The target is the ribosomal silencing factor RsfS from Chrysiogenaceae: MKSSELLERIHQLADEKHAADVKALELAGVSSFADYFYICTAQSARQAQAIADHIRETVKKEAGVSVLGAEGYDTGEWVLLDFGDIIVHIFSPQLREYYRLESLWEGAPEVNFEVSSSEHRQDPQ

The starting binder is a nanobody: QVQLQESGGGLVQAGGSLRLSCAASGTISSFYFVGWYRQAPGKERELVAGIIRGYPPGYADSVKSRFTISRDNAKNTVYLQMNSLKPEDTAVYYCAAFGRRNLGLAYWGQGTQVTVSS

This is the structural model for those sequences.
Amino acid sequence: MKSSELLERIHQLADEKHAADVKALELAGVSSFADYFYICTAQSARQAQAIADHIRETVKKEAGVSVLGAEGYDTGEWVLLDFGDIIVHIFSPQLREYYRLESLWEGAPEVNFEVSSSEHRQDPQ
Amino acid sequence: QVQLQESGGGLVQAGGSLRLSCAASGTISSFYFVGWYRQAPGKERELVAGIIRGYPPGYADSVKSRFTISRDNAKNTVYLQMNSLKPEDTAVYYCAAFGRRNLGLAYWGQGTQVTVSS
Repeated sequence: MKSSELLERIHQLADEKHAADVKALELAGVSSFADYFYICTAQSARQAQAIADHIRETVKKEAGVSVLGAEGYDTGEWVLLDFGDIIVHIFSPQLREYYRLESLWEGAPEVNFEVSSSEHRQDPQ
Repeated sequence: QVQLQESGGGLVQAGGSLRLSCAASGTISSFYFVGWYRQAPGKERELVAGIIRGYPPGYADSVKSRFTISRDNAKNTVYLQMNSLKPEDTAVYYCAAFGRRNLGLAYWGQGTQVTVSS
């Protein structure tokens, strides 16, 4: 699975758990191992853990890809999932504003996820 | 427990250069993030430059291409090379480090004043 396809799937999974303030940046690095920086906000530690669980478990089931590392799960204030090519950050609102890490790459190209999913919305059909 | 101490601040003319240093006391263990923040009078604190483990160094747009962050692990020191300084760079500069096992636990320096005159 290409890293861009994995990123889109990660976003879908985060969105299913109502991750807020999503930002995904394409890192044009010379020596970087990560291709993408994915950051979102969870309103509670429980929600952050739910987002992390959903992403980790589903990506493993569907693509056979396991995280290379995970940090911060127990507190749920800043959860990090390292997929190698993609690093996922799930922040509380307080820590996201406090650290403002995404500002370090504010000029990087932002990934825009498909608009067609918002047009369809979760139509119950 | 880690303590951070900044040095290298001072008064410099616009267009000049300064190199800030952030020395850690004790052992710098595996910090996930090390970086520099700054705060000018009456302004919000802003992140200037940082090194996140596994990523290239990142910079705020206002300092990109003029500032360079680096780290010397043997000396437990983080540097900020500031070139082409402008009066708008005038601020107190703070070193910060965040541990891997305790991502919410932050260590901050006391700050060093940088003043850029025209």

Numbering runs sequentially along each chain, not by an antibody scheme, and residues are the binder's unless assigned to the target. The site spans helical target residues Y98, Y99, L101, L104 and W105, strand target residues F37, E71, W78, L80, I87 and H89, and nearby loops. The nanobody meets it with its framework and all three binding loops (CDRs). All structures here are modeled, and the effects on binding are estimates that no experiment has tested.

## G58->D + R100->Q

G58 in CDR2 grazes target L104 and W105, while R100 in CDR3 has no steady partner. For predicted binding, is G58->D + R100->Q an upgrade or a downgrade?

A large downgrade. The mutant cannot be placed reliably on the target. A charge beside hydrophobic residues may be costly, but either substitution could be responsible.

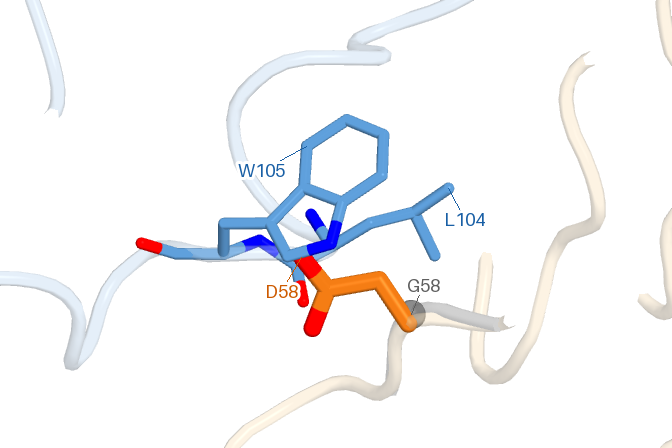
G58->D overlaid on the earlier pose, with the old side chain gray, the new one orange, and target L104 and W105 blue. Throughout, dashed lines are the polar contacts of just the one model drawn; the discussion ignores those that don't recur across predictions.

## G58->L

Say we engineer only G58->L, at that same light contact with target L104 and W105. Gain, loss, or no real change in predicted binding?

A heavy loss, again without a dependable binding mode. Hydrophobicity alone is not enough here; leucine may be too bulky or may distort the backbone.

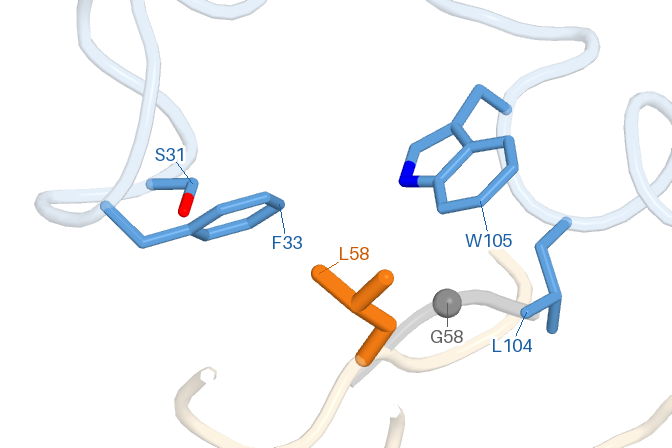
G58->L beside target S31, F33, L104 and W105.

## R53->P + Y55->V

In CDR2, R53 has no lasting contact. Y55 lies against target L27, A34, F37, I87 and W105 and hydrogen-bonds to target H89. If the current lead, still the starting binder, acquires R53->P + Y55->V, which way should binding move?

Upward, most likely, and this becomes the current lead. V55 keeps target L27, F37 and W105, while P53 stays unengaged. Hydrogen bonds appear from R45 to target Y98, and from the P56 and A106 backbones to target W105 and Y99, respectively. Together, a smaller side chain and a stiffer loop may seat the binder better.

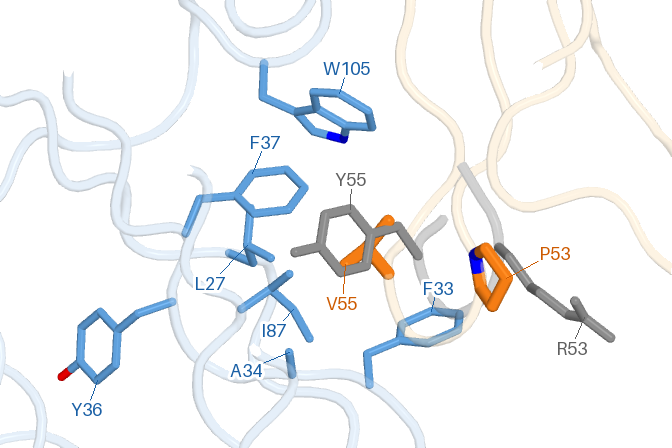
R53->P + Y55->V near target L27, F37, I87 and W105.

## Y32->L + L103->E

Y32 in CDR1 contacts target W78, L80 and H89, hydrogen-bonding to the last. L103 in CDR3 rests on target E71 and W78. Does Y32->L + L103->E sacrifice predicted binding strength?

Yes, it does. L32 touches target E71, W78 and L80 but misses the histidine, E103 disengages, and A106 loses target Y99. The missing tyrosine hydrogen bond, or repulsion between E103 and target E71, could explain it.

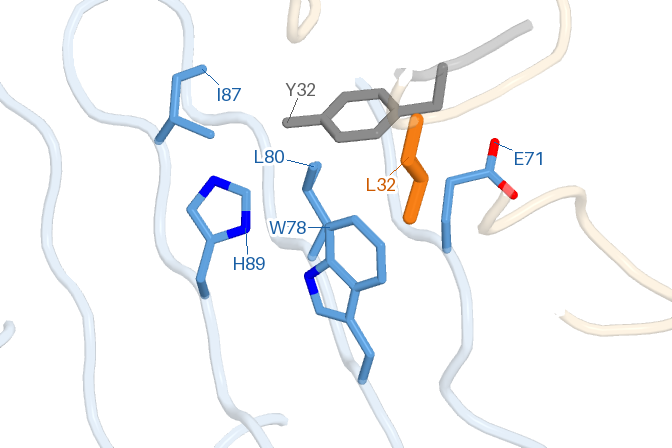
Y32->L among target E71, W78, L80, I87 and H89.

## P53->R + V55->F

P53 has no regular partner, and V55 sits against target L27, F37 and W105. Is P53->R + V55->F an upgrade or a downgrade for modeled binding?

A downgrade. R53 forms a salt bridge with target E71, and F55 meets target L27, A34, F37 and I87. However, R45 and P56 lose their recently gained hydrogen bonds, and I52 leaves target L101. The new contacts may come at the expense of the wider fit.

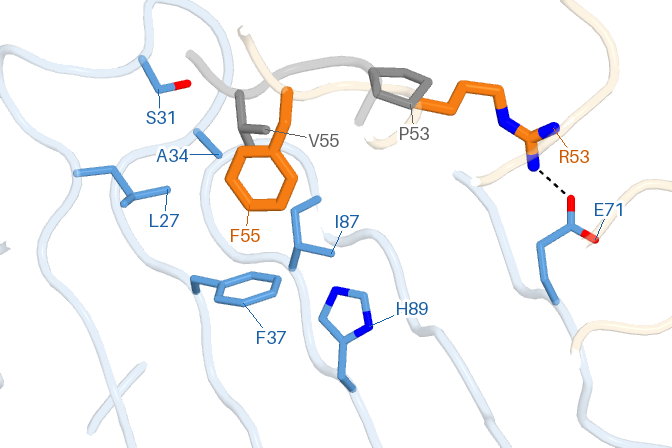
P53->R + V55->F near target L27, A34, F37, E71 and I87.

## G58->A

G58 still only brushes target L104 and W105. Say we add a methyl group with G58->A. Gain, loss, or no real change in expected binding?

A large loss, with no trustworthy placement. No contacts are available to explain it, though CDR2 in its present form may leave little room here.

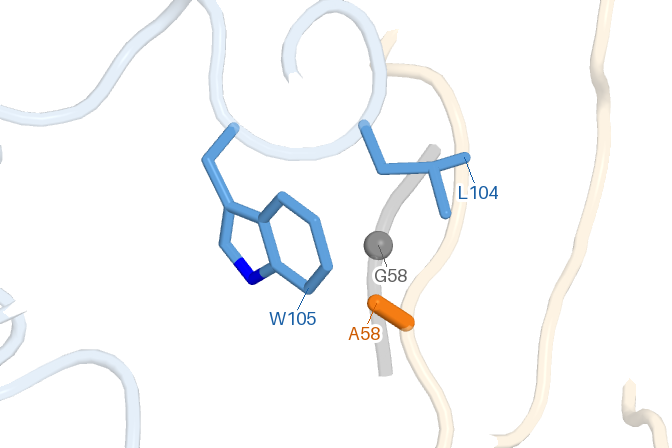
G58->A beside target L104 and W105.

## L103->P + G104->L

In CDR3, L103 leans on target E71 and W78, and G104 skims target W78, L95 and Y99. Supposing the current lead acquires L103->P + G104->L, where is binding expected to go?

Sharply downward. P103 touches target L95 and makes a backbone hydrogen bond to target Y99, but L104 finds no partner. R45 loses its grip on the side chain of target Y98, and A106 its hydrogen bond to target Y99. Adding proline while removing glycine probably reshapes the loop.

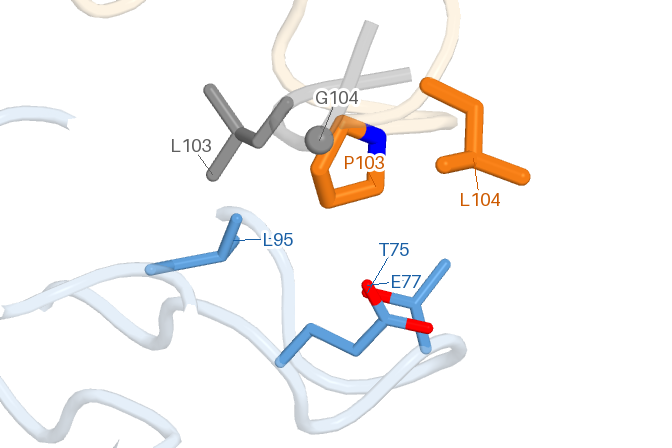
L103->P + G104->L near target T75, E77 and L95, with the old binder overlaid on the new pose.

## L103->Y + L105->Q

L103 contacts target E71 and W78, while nearby L105 just reaches target Y99. Does L103->Y + L105->Q sacrifice computed binding strength?

Yes, some is given up. Neither new residue holds a contact, and R45 and A106 suffer the same losses as in the previous mutant. Leucine may fit position 103 better, although its effect is not isolated.

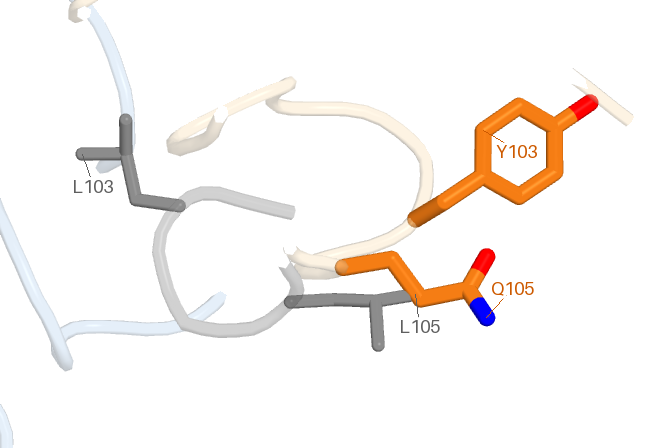
L103->Y + L105->Q, with the old binder overlaid on the new pose and no target residue near enough to draw.

## R100->P

In the current lead, R100 lies against target E71. For predicted binding, is R100->P an upgrade or a downgrade?

An upgrade, and it is carried forward. P100 nestles against target E71, W78 and L80, R101 forms a salt bridge with target E71, and L103 reaches target L95. This comes despite R45 releasing the side chain of target Y98 and I52 leaving target L101. Proline's compact ring plausibly suits the hydrophobic strand surface while steadying CDR3.

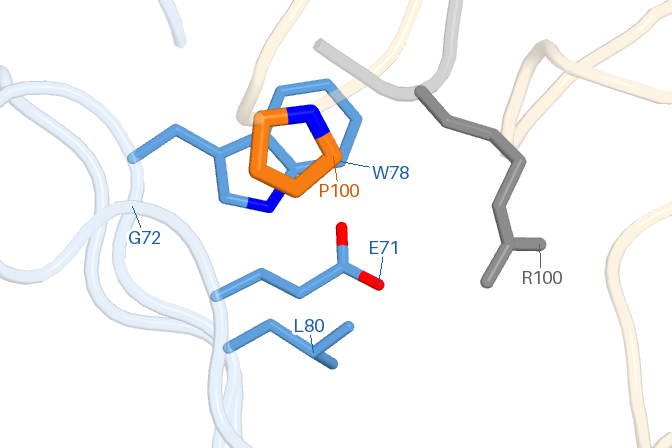
R100->P near target E71, G72, W78 and L80, with the old binder overlaid on the new pose.

## Y32->K + F98->I

Y32 covers target W78, L80 and H89, and F98 in CDR3 meets target W78 and Y99. Say we introduce Y32->K + F98->I. Gain, loss, or no real change in modeled binding?

A large loss. K32 touches target E71, W78 and L80 and hydrogen-bonds to the tryptophan's backbone. I98 keeps the same partners, but P100 loses target E71 and W78. The aromatic rings may support close packing that these replacements cannot reproduce.

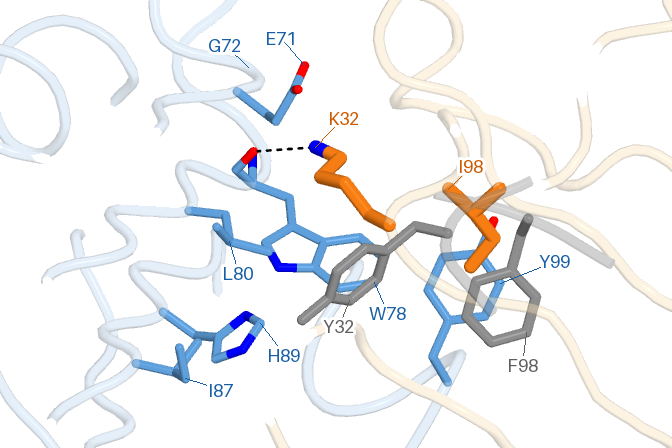
Y32->K + F98->I among target E71, W78, L80, H89 and Y99.

## F33->D

The binder's F33, in CDR1, rests on target L101 and L104. If the current lead takes on F33->D, which way should binding move?

Far downward, most likely. D33 makes no stable contact, and neighboring Y32 loses target W78, L80 and H89. New contacts from F98 and G104 do not compensate. A carboxylate is costly to bury against leucines, and its withdrawal probably unsettles CDR1.

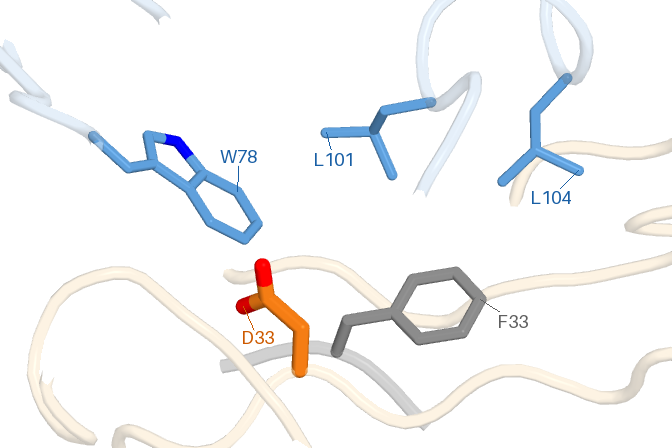
F33->D near target W78, L101 and L104.

## G54->Y

G54 in CDR2 shares a backbone-to-backbone hydrogen bond with target A34. Does G54->Y sacrifice predicted binding strength?

No, it is roughly preserved, and the current lead stays. Y54 keeps the same bond and adds no steady contact. Because the interaction uses the backbone, the side chain may matter little.

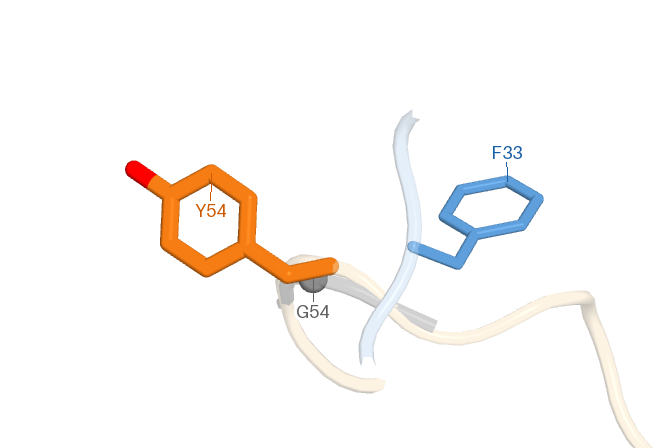
G54->Y beside target F33.

## P56->T + G99->V

P56 in CDR2 touches target F33, and its backbone hydrogen-bonds to target W105. G99 in CDR3 grazes target W78. Is P56->T + G99->V an upgrade or a downgrade for expected binding?

A severe downgrade, leaving the binder's position uncertain. Proline and glycine both have unusual backbone preferences, so either replacement might disturb its loop.

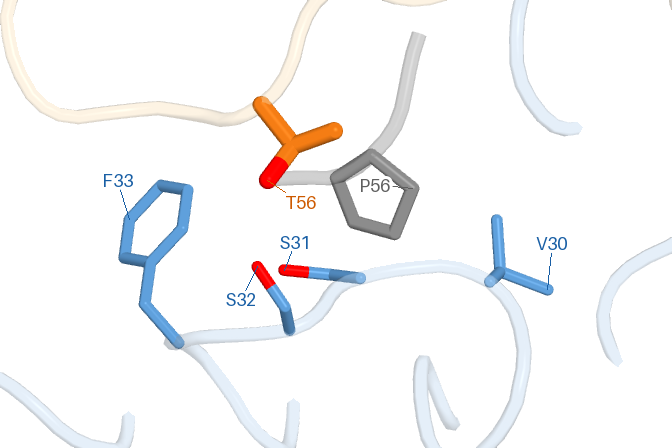
P56->T beside target V30, S31, S32 and F33.

## P53->R + G58->A

P53 remains unengaged, and G58 lightly touches target L104 and W105. Say we build in P53->R + G58->A. Gain, loss, or no real change in predicted binding?

A gain, making this the current lead. R53 forms a salt bridge with target E71, and A58 fits against target L104 and W105, although the binder's F33, I52 and V55 shed some packing. Both substitutions appear in earlier, poorer mutants. Their pairing, or the presence of P100, may now let the methyl group fit.

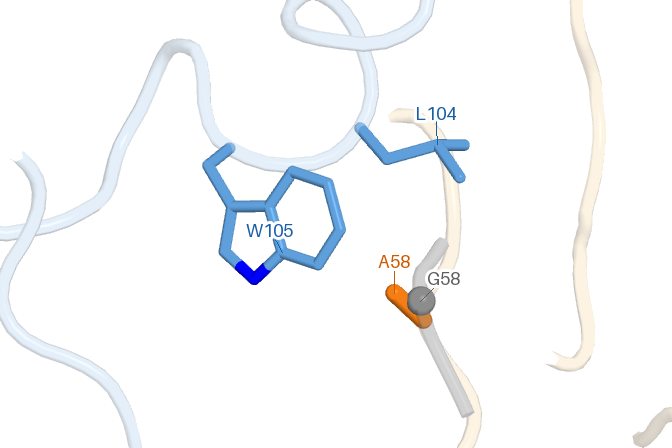
G58->A beside target L104 and W105.

## Y32->R + P56->L

Y32 contacts target W78, L80 and H89, with a hydrogen bond to the histidine, and P56 meets target F33. Should the current lead acquire Y32->R + P56->L, where would modeled binding move?

Steeply downward, and no convincing complex emerges. A charge on a largely hydrophobic patch and a loosened CDR2 are both possible causes.

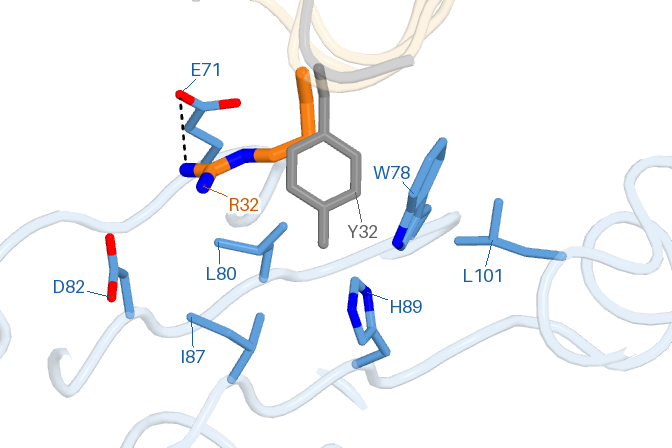
Y32->R among target E71, W78, L80, D82 and H89.

## P100->Y

P100 sits against target E71, W78 and L80. Does P100->Y sacrifice expected binding strength?

Yes, a great deal. Y100 only brushes target E71, Y32 loses target W78, and the R53 salt bridge breaks. Framework D61 loses its hydrogen bond to target G107 and approaches the like-charged target E106. This lone substitution suggests that proline's compact shape or rigidity supports contacts well beyond its own.

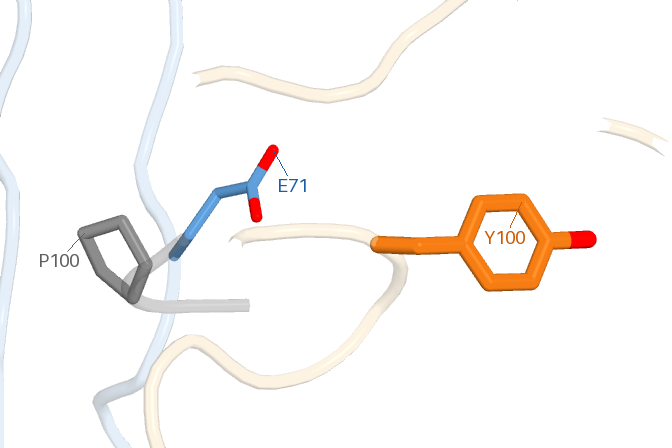
P100->Y near target E71, with the old binder overlaid on the new pose.

## Y32->L + P100->S

Y32 and P100 share target W78 and L80; Y32 also bonds to target H89, and P100 touches target E71. For computed binding, is Y32->L + P100->S an upgrade or a downgrade?

A major downgrade. The binder shifts, with L32 on target L80 and I87 and S100 scarcely reaching target E71. The R53 salt bridge and G54 backbone bond disappear. Removing both rings probably loosens the hold around target W78.

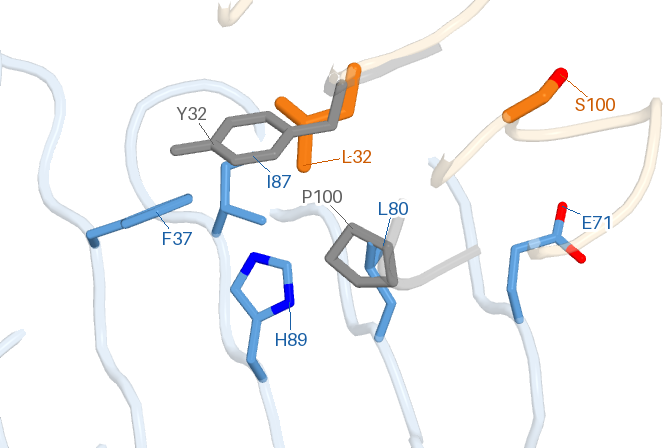
Y32->L + P100->S near target F37, E71, L80, I87 and H89, with the old binder overlaid on the new pose.

## A58->G + G99->Y

A58 presses against target L104 and W105, while G99 skims target W78. Say we engineer A58->G + G99->Y. Gain, loss, or no real change in predicted binding?

A large loss. G58 makes only slight contact, and Y99 of the binder finds no partner. Despite new backbone hydrogen bonds elsewhere, the R53 salt bridge breaks and P100 leaves target W78. Earlier leads tolerate G58, so suspicion falls on bulk at position 99, though this mutant cannot separate the effects.

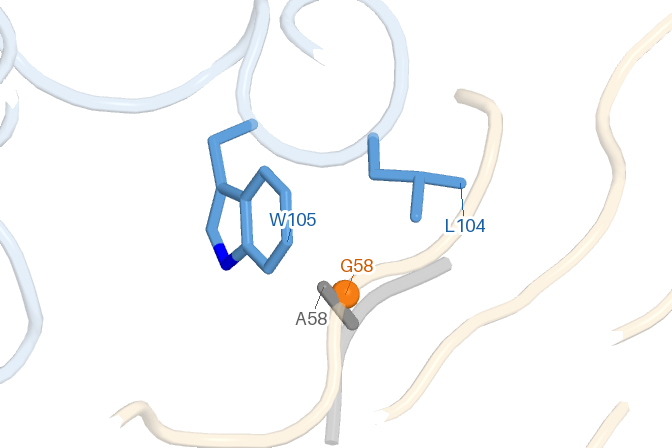
A58->G beside target L104 and W105.

## What the target favors

The best design overall comes from the P53->R + G58->A mutant: QVQLQESGGGLVQAGGSLRLSCAASGTISSFYFVGWYRQAPGKERELVAGIIRGVPPAYADSVKSRFTISRDNAKNTVYLQMNSLKPEDTAVYYCAAFGPRNLGLAYWGQGTQVTVSS

It carries Y55->V + G58->A + R100->P, with position 53 back to arginine. Its interface is modeled with confidence, and it is predicted to bind far better than the starting nanobody.

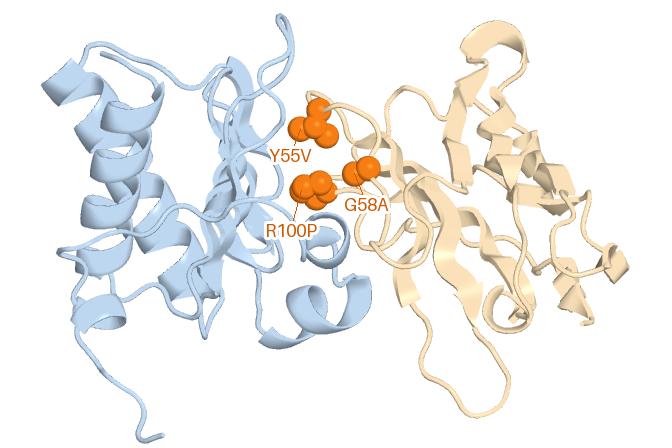
The final complex, with the target pale blue, the binder pale orange, and side chains that differ from the start as orange spheres.

The predictions favor rings and hydrophobic side chains around target W78: tyrosine at 32, which also hydrogen-bonds to target H89, phenylalanine at 98, proline at 100 and leucine at 103. Of these, only P100 is tested in isolation. Over target L101, L104 and W105, they favor nonpolar cover from the binder's F33, L47, I52 and A58. Compact V55 meets target L27 and F37, and P56 meets target F33.

Polar contacts complete the modeled fit. R53 pairs with target E71, while the G54 backbone and framework Y37, R45 and D61 hydrogen-bond to the target's backbone. Position 54 accepts tyrosine without clear benefit.

The predictions argue against charge at 33 and bulk at 58 or 100. Less directly, they also discourage charge at 32 and replacing P56, G99 or G104. Even alanine at 58 is favored only in the right company, so each substitution is best judged together with the loops around it.